# A helical minibinder against ribosomal protein bL25

A phenylalanine in a loop of the target, lying against both helices of the starting binder, was the landmark of this site. The target was large ribosomal subunit protein bL25 from Saprospirales, and the binder was a 65-residue miniprotein.

Target sequence: MEIIALQGRRKENSGKVEATKIRRNGQVPAIMYKSGGSEPIQFTLDATEIRPLIFTPKFKMAEITVNGTTHKCIVKDIQFHPVSEAVLHIDFLELVPGIKFKATVPLRFAGQAPGVKAGGKFIPRMRSVNILTTPDKVVDEINADISAMDLGSTLRIRDISGVDGVEITNPAAVPIASIEIPRALKAGK

Starting binder sequence: GRRTEWEETQEFMFRFFEEEEEYRRRNYGDYEEMSEEQRERFYREMRERFRRRFREFLRRLHEER

Co-folded model of the target and the binder:
């Protein structure tokens, strides 16, 4: 599990065009919510330092220090400028021990499919899954075993082996991978 | 269920980098066997593909919303 350490500056001013002024100074406005509904924390982050947390193939957490206090959190939501692609705003969720939170993590496929050995084509349908878990049980990826997939097989969310303390919240019937039969094999090769 | 902009972005990132890793192995082989020139060319081209695809991704995302 990777954790990105960030330094946040508490926001002293509110209102008007404060967000535009923050962005001109190379900062990104952010807000951190707590599970349980405590008052959120408003702060700013260096626009360059946040990039490894956003533009990444991995699930990562952040440890953000604001006013001398360090908070363990995840990105909850983000806003991009549609033209410049700049990060306009970030919502964080502070992780509270024993309190469940939602996250999106990579979906990896493990094993060797008999259908691929027989000449079929492995088609991944999804690259991520949604999980509900606690901070002490969170995993940075979910693995789906493809070892039972023959020609024409479809693997679905319900076929993923459970992880203790982690609930996959995607609908059970959603396909995650399939083995396509190539045209040559359909012709009775 | 409507996915947040961040959830869509995570799916894009996981997909893009996995597909790039597959492309690299297919066209260049193992990273350790690549010359420095091949590594620089691959990553320069990957950054250009990322810019183009991410811009398109954001355009589609905002049109659907």
């Amino acid at each position: 599990m990777e954790i990105i350490a960030l330094q946040g500056r508490r926001k002293e001013n509110s209102g008007k065009v404060e967000a535009t002024k923050i962005r001109r100074n190379g900062q990104v406005p952010a807000i951190m919510y707590k599970s349980g509904g405590s008052e959120p924390i408003q702060f700013t982050l260096d626009a360059t330092e946040i990039r490894p947390l956003i533009f990444t193939p991995k699930f990562k957490m952040a440890e953000i220090t604001v006013n001398g206090t360090t908070h363990k959190c995840i990105v909850k939501d983000i806003q991009f400028h549609p033209v410049s692609e700049a990060v306009l705003h970030i919502d964080f969720l502070e992780l509270v021990p024993g309190i469940k939170f939602k996250a999106t993590v990579p979906l990896r496929f493990a094993g060797q499919a008999p259908g691929v050995k027989a000449g079929g084509k492995f088609i991944p349908r999804m690259r991520s899954v949604n999980i509900l878990t606690t901070p002490d049980k969170v995993v940075d990826e979910i693995n789906a075993d493809i070892s039972a997939m023959d020609l024409g097989s479809t693997l679905r969310i319900r076929d993923i082996s459970g992880v203790d303390g982690v609930e996959i919240t995607n609908p059970a019937a959603v396909p995650i991978a399939s083995i396509e039969i190539p045209r040559a094999l359909k012709a009775g090769k | 269920g409507r996915r947040t902009e961040w959830e869509e972005t995570q799916e894009f990132m996981f997909r893009f980098f996995e597909e790039e890793e597959e492309y690299r192995r297919r066209n260049y082989g193992d990273y350790e066997e690549m010359s420095e020139e091949q590594r620089e060319r691959f990553y320069r081209e990957m950054r250009e593909r990322f810019r183009r695809r991410f811009r398109e991704f954001l355009r589609r995302l905002h049109e659907e919303r």

That phenylalanine was target F55. The binder's first helix ran past it, reaching from the target strand around D77 and F80 to target R127, while the second helix met target F55, F80, P82 and E85. All structures and outcomes here came from computation, and none was measured. Every mutation was made in the binder, with the starting design as the first lead.

## 1. F54W and R55Q

Binder F54 rested against target F55, F80 and E85, and binder R55 formed a salt bridge with that same glutamate. Predicted affinity decreased sharply.

The tryptophan kept the same neighbours, but the glutamine only grazed target P82 and V83. Binder E5 and W6 also lost hydrogen bonds to the target strand. The missing charge pair, the bulkier ring or both may have unsettled the fit.

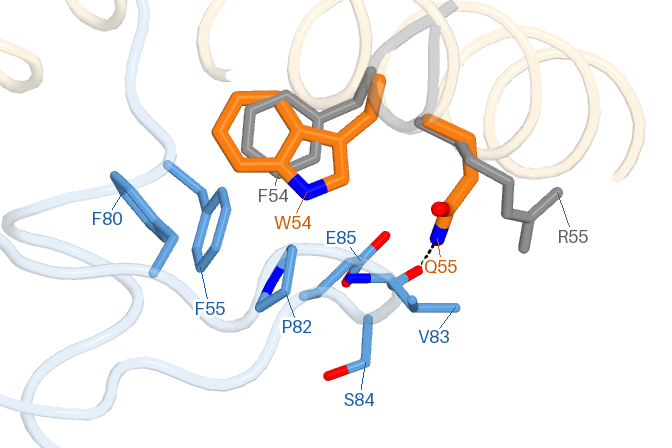
F54W and R55Q beside target F55, F80 and E85, with old side chains in gray, new ones in orange and target residues in blue. The close-ups each come from a single predicted structure, whose polar contacts are dashed; some don't hold up in repeat predictions, and the text doesn't count them.

## 2. E11D, F54L and R55M

Binder E11 hydrogen-bonded to target R127 and S128, while binder F54 touched target F55 and F80, and binder R55 paired with target E85. The variant showed a large decrease in predicted affinity.

It could not be placed reliably on the target. Losing reach, an aromatic ring and a charge together may have weakened several attachments at once.

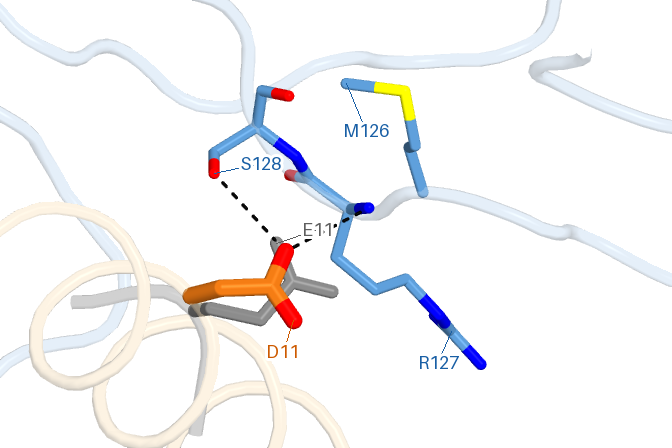
E11D near target M126, R127 and S128.

## 3. Q10H and R15Y

Binder Q10 made a hydrogen bond to the backbone of target T104, and binder R15 lay against the like charge of target R127. With both replaced, predicted affinity decreased.

The histidine bonded instead to the backbone of target T56 and K58, and the tyrosine leaned on target R127. Binder E11 lost its hydrogen bonds to the target backbone, so the rearrangement may have cost more than removing the repulsion gained.

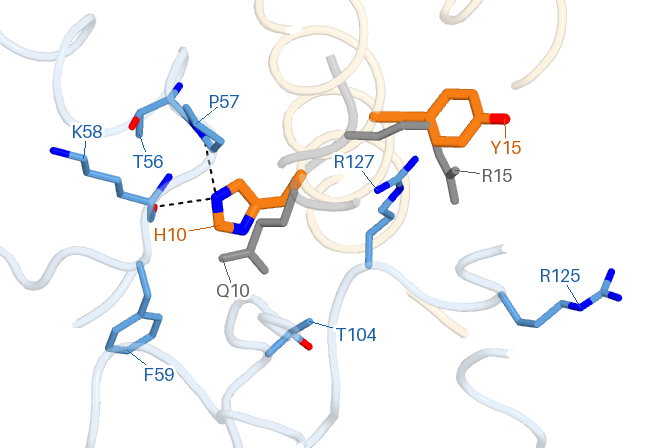
Q10H and R15Y with target T56, K58, T104 and R127.

## 4. E11Q and M13Q

Binder E11 held its hydrogen bonds to target R127 and S128, and binder M13 lay on target F55. Predicted affinity fell steeply.

No dependable binding geometry emerged. A polar amide is plausibly a poor substitute for methionine against a phenyl ring, although its effect could not be separated from that of E11Q.

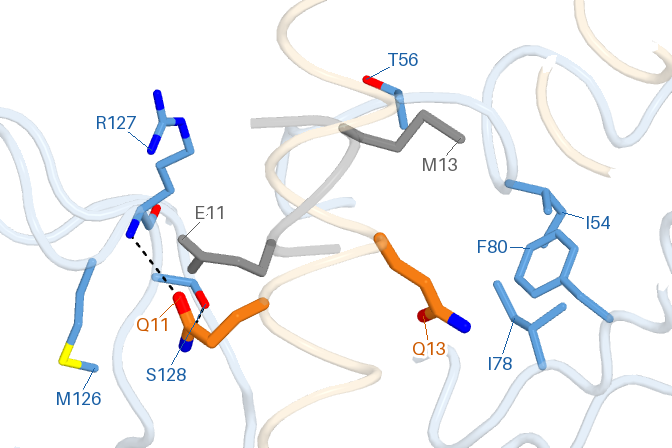
E11Q and M13Q with target I54, F80, R127 and S128.

## 5. E11L and R15D

This variant replaced the hydrogen-bonding binder E11 together with binder R15, the positive charge beside target R127. Predicted affinity increased, and the variant became the current lead.

The aspartate formed a salt bridge with target R127, whereas the leucine merely brushed target S128. The hydrogen bonds from binder positions 10 and 11 were gone. Turning repulsion into attraction could have outweighed those losses, but neither mutation was tested alone.

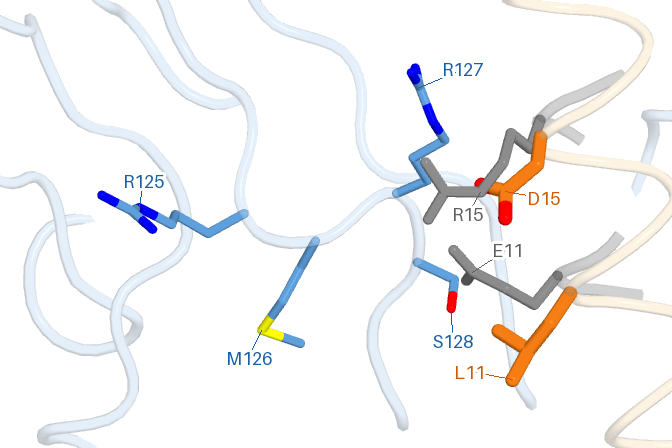
E11L and R15D beside target R127 and S128.

## 6. H62F

Near the end of the second helix, binder H62 sat against target P82. The mutation decreased predicted affinity.

Phenylalanine met the same proline, and the contacts offered no explanation for the decline.

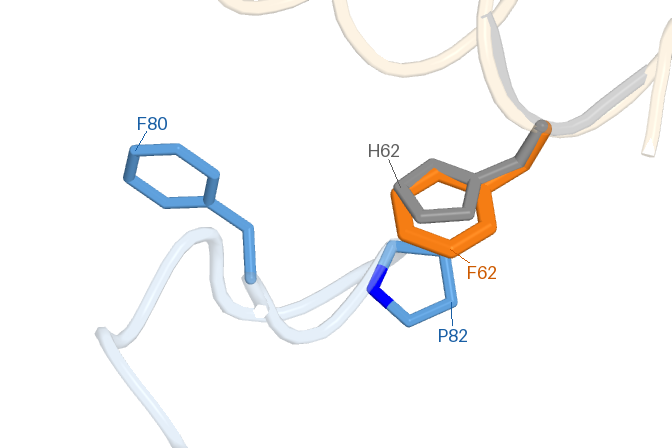
H62F next to target F80 and P82.

## 7. F54H

Binder F54, which spanned target F55, F80 and E85, was now changed alone. A large decrease in predicted affinity followed.

The binder's position became uncertain. Histidine is smaller and more polar, and probably suited the space between two target phenylalanines poorly. Variants carrying tryptophan or leucine here had also fared badly, consistent with a preference for phenylalanine, though both included other mutations.

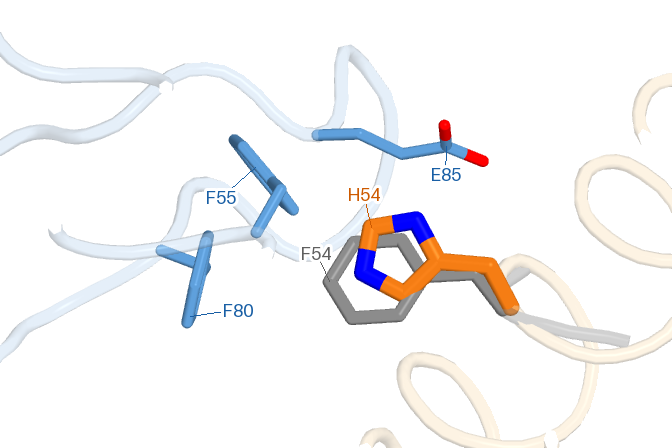
F54H laid onto the earlier design's pose, with target F55, F80 and E85.

## 8. W6Y and L58W

Binder W6 nestled against target I54 and the strand from V75 to I78, with a backbone hydrogen bond to target D77. Binder L58 touched target F80 and E85. Predicted affinity dropped far below that of the current lead.

The modelled complex was too uncertain to read contacts from. Tyrosine may have underfilled the broad patch covered by the indole, or the new tryptophan may have crowded target F80.

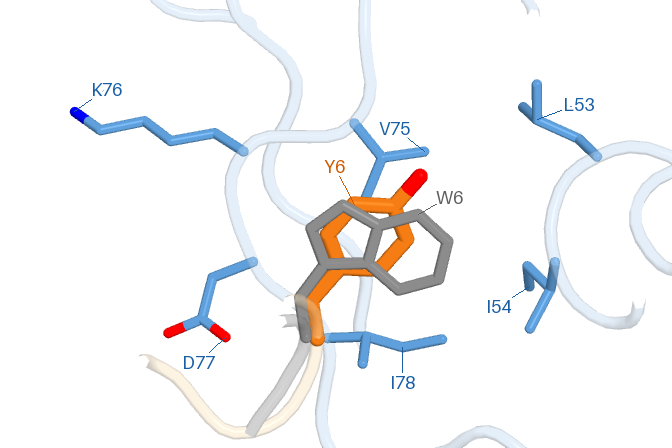
W6Y laid onto the earlier design's pose, with target I54 and V75 to I78.

## 9. F50W

Binder F50 contacted target F55 from the second helix. Enlarging the ring decreased predicted affinity.

Tryptophan still touched target F55 but gained no new partner, so its extra bulk may simply have been harder to accommodate.

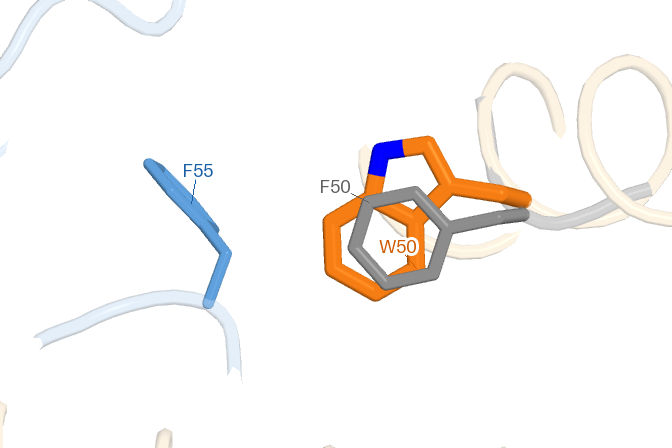
F50W beside target F55.

## 10. E5M

Binder E5 lay along target I78 and F80 and hydrogen-bonded to the backbone of the latter. Predicted affinity increased, and E5M joined E11L and R15D in the current lead.

Methionine gave up that bond but covered target I78, Q79 and F80, and its backbone bonded to target D77. A flexible nonpolar chain probably suited this largely hydrophobic stretch better than a carboxylate, which is costly to strip of water.

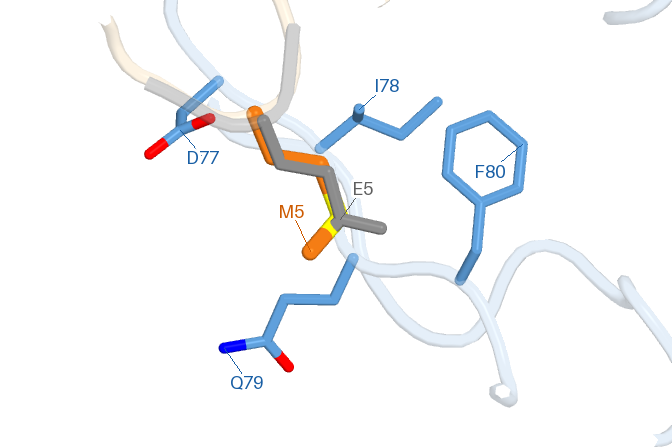
E5M along target D77, I78, Q79 and F80.

## 11. E18A, D30N and F50M

In the current lead, binder E18 leaned on target R127, binder D30 had no consistent target contact, and binder F50 touched target F55. The combination increased predicted affinity, and all three mutations were carried forward.

Alanine and methionine kept their predecessors' partners, while the asparagine stayed off the interface. Binder F14 gained contact with target K58, and binder F17 with target F55 and T56, although binder M5 lost its backbone hydrogen bond and binder M13 its contact with target T56. Slimmer side chains may have let the first helix settle onto this loop, but no single mutation could be credited.

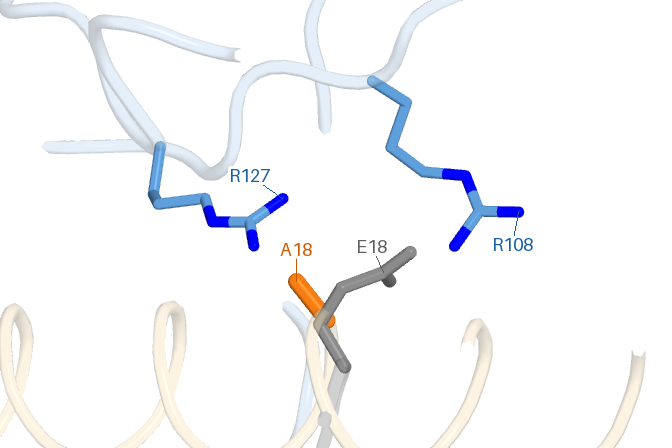
E18A with target R108 and R127.

## 12. E20M

Binder E20, in the first helix, made no lasting contact with the target. Predicted affinity was essentially unchanged, and the mutation was not kept.

Methionine found no partner either, presumably because this position lay outside the binding face.

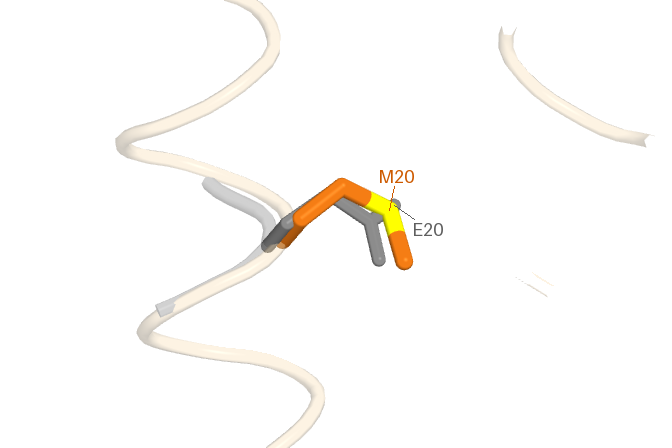
E20M, with no target residue close enough to be drawn.

## 13. L11M, R55Y and L58M

Binder L11 skimmed target S128, binder R55 paired with target E85, and binder L58 rested on target F80 and E85. Together the mutations caused a steep decrease in predicted affinity.

The binder shifted, leaving its Y55 on target V83, its M58 on target P82 and its M11 hardly engaged. Binder T4 and M5 lost contacts along the target strand. Every variant that removed binder R55 fared far worse, suggesting that its salt bridge helped position the helix, though it was never mutated alone.

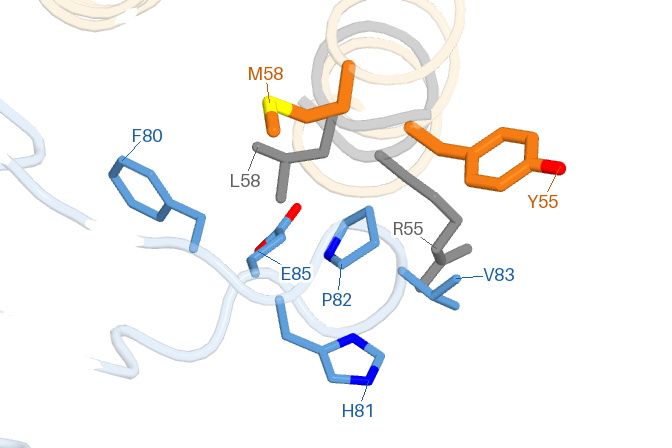
L58M and R55Y near target F80, P82, V83 and E85.

## 14. H62F

The mutation recurred in the current lead, where binder H62 touched target P82 and now also hydrogen-bonded to the backbone of target F80. Predicted affinity stayed about level, and histidine was retained.

Phenylalanine kept only the proline contact. It helped in neither background, and the contacts did not reveal why it was better tolerated here.

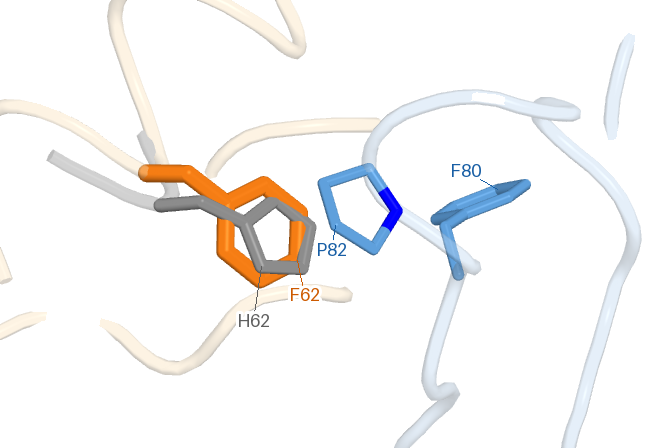
H62F with target F80 and P82.

## 15. D15G, E22L and R51E

Binder D15 and E22 both formed salt bridges with target R127, while binder R51 only just reached target E85. Predicted affinity decreased.

All three new residues made only glancing contact. Binder E19 took up a salt bridge with target R127, but apparently did not make up for those lost. Glycine may also have loosened the helix, and R51E brought a negative charge near target E85.

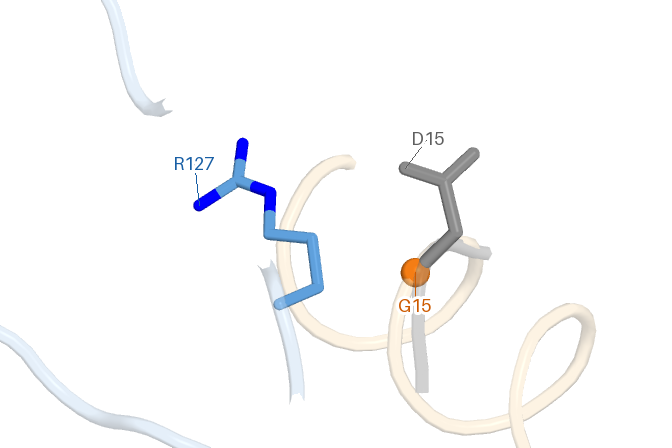
D15G beside target R127.

## The final design and what the target favors

The best design was variant 11, carrying E5M, E11L, R15D, E18A, D30N and F50M. Its predicted affinity was far above that of the starting binder, and its interface was modelled with confidence.

Final binder sequence: GRRTMWEETQLFMFDFFAEEEEYRRRNYGNYEEMSEEQRERFYREMRERMRRRFREFLRRLHEER

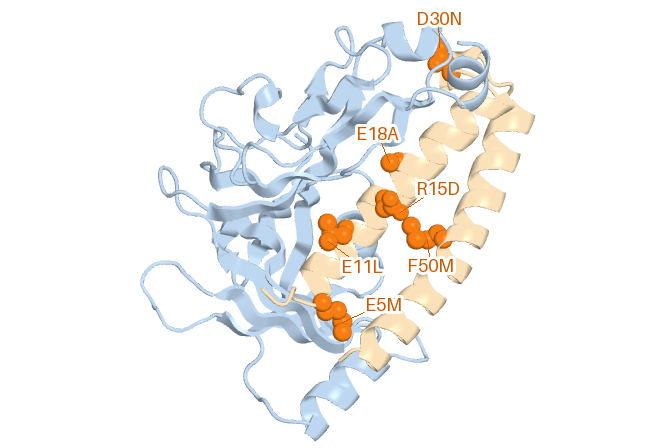
The whole final complex, with the target in pale blue, the binder in pale orange and side chains that differ from the start as orange spheres.

The predictions favored a hydrophobic centre flanked by complementary charges. Binder M5 and W6 covered the target strand around I78, binder F14 and F17 laid aromatic rings against target P57, and binder M13, M50, F54 and L58 gathered around target F55 and F80. Single mutations supported methionine over glutamate at binder position 5 and phenylalanine over histidine at 54. Combined mutations pointed, less directly, to keeping tryptophan at 6 and leucine at 58, acids at 15 and 22 facing target R127, and arginine at 55 facing target E85.

The predictions argued against tryptophan at binder position 50, extra bulk or polar groups in the hydrophobic centre, a positive charge beside target R127, and the loss of the flanking salt bridges.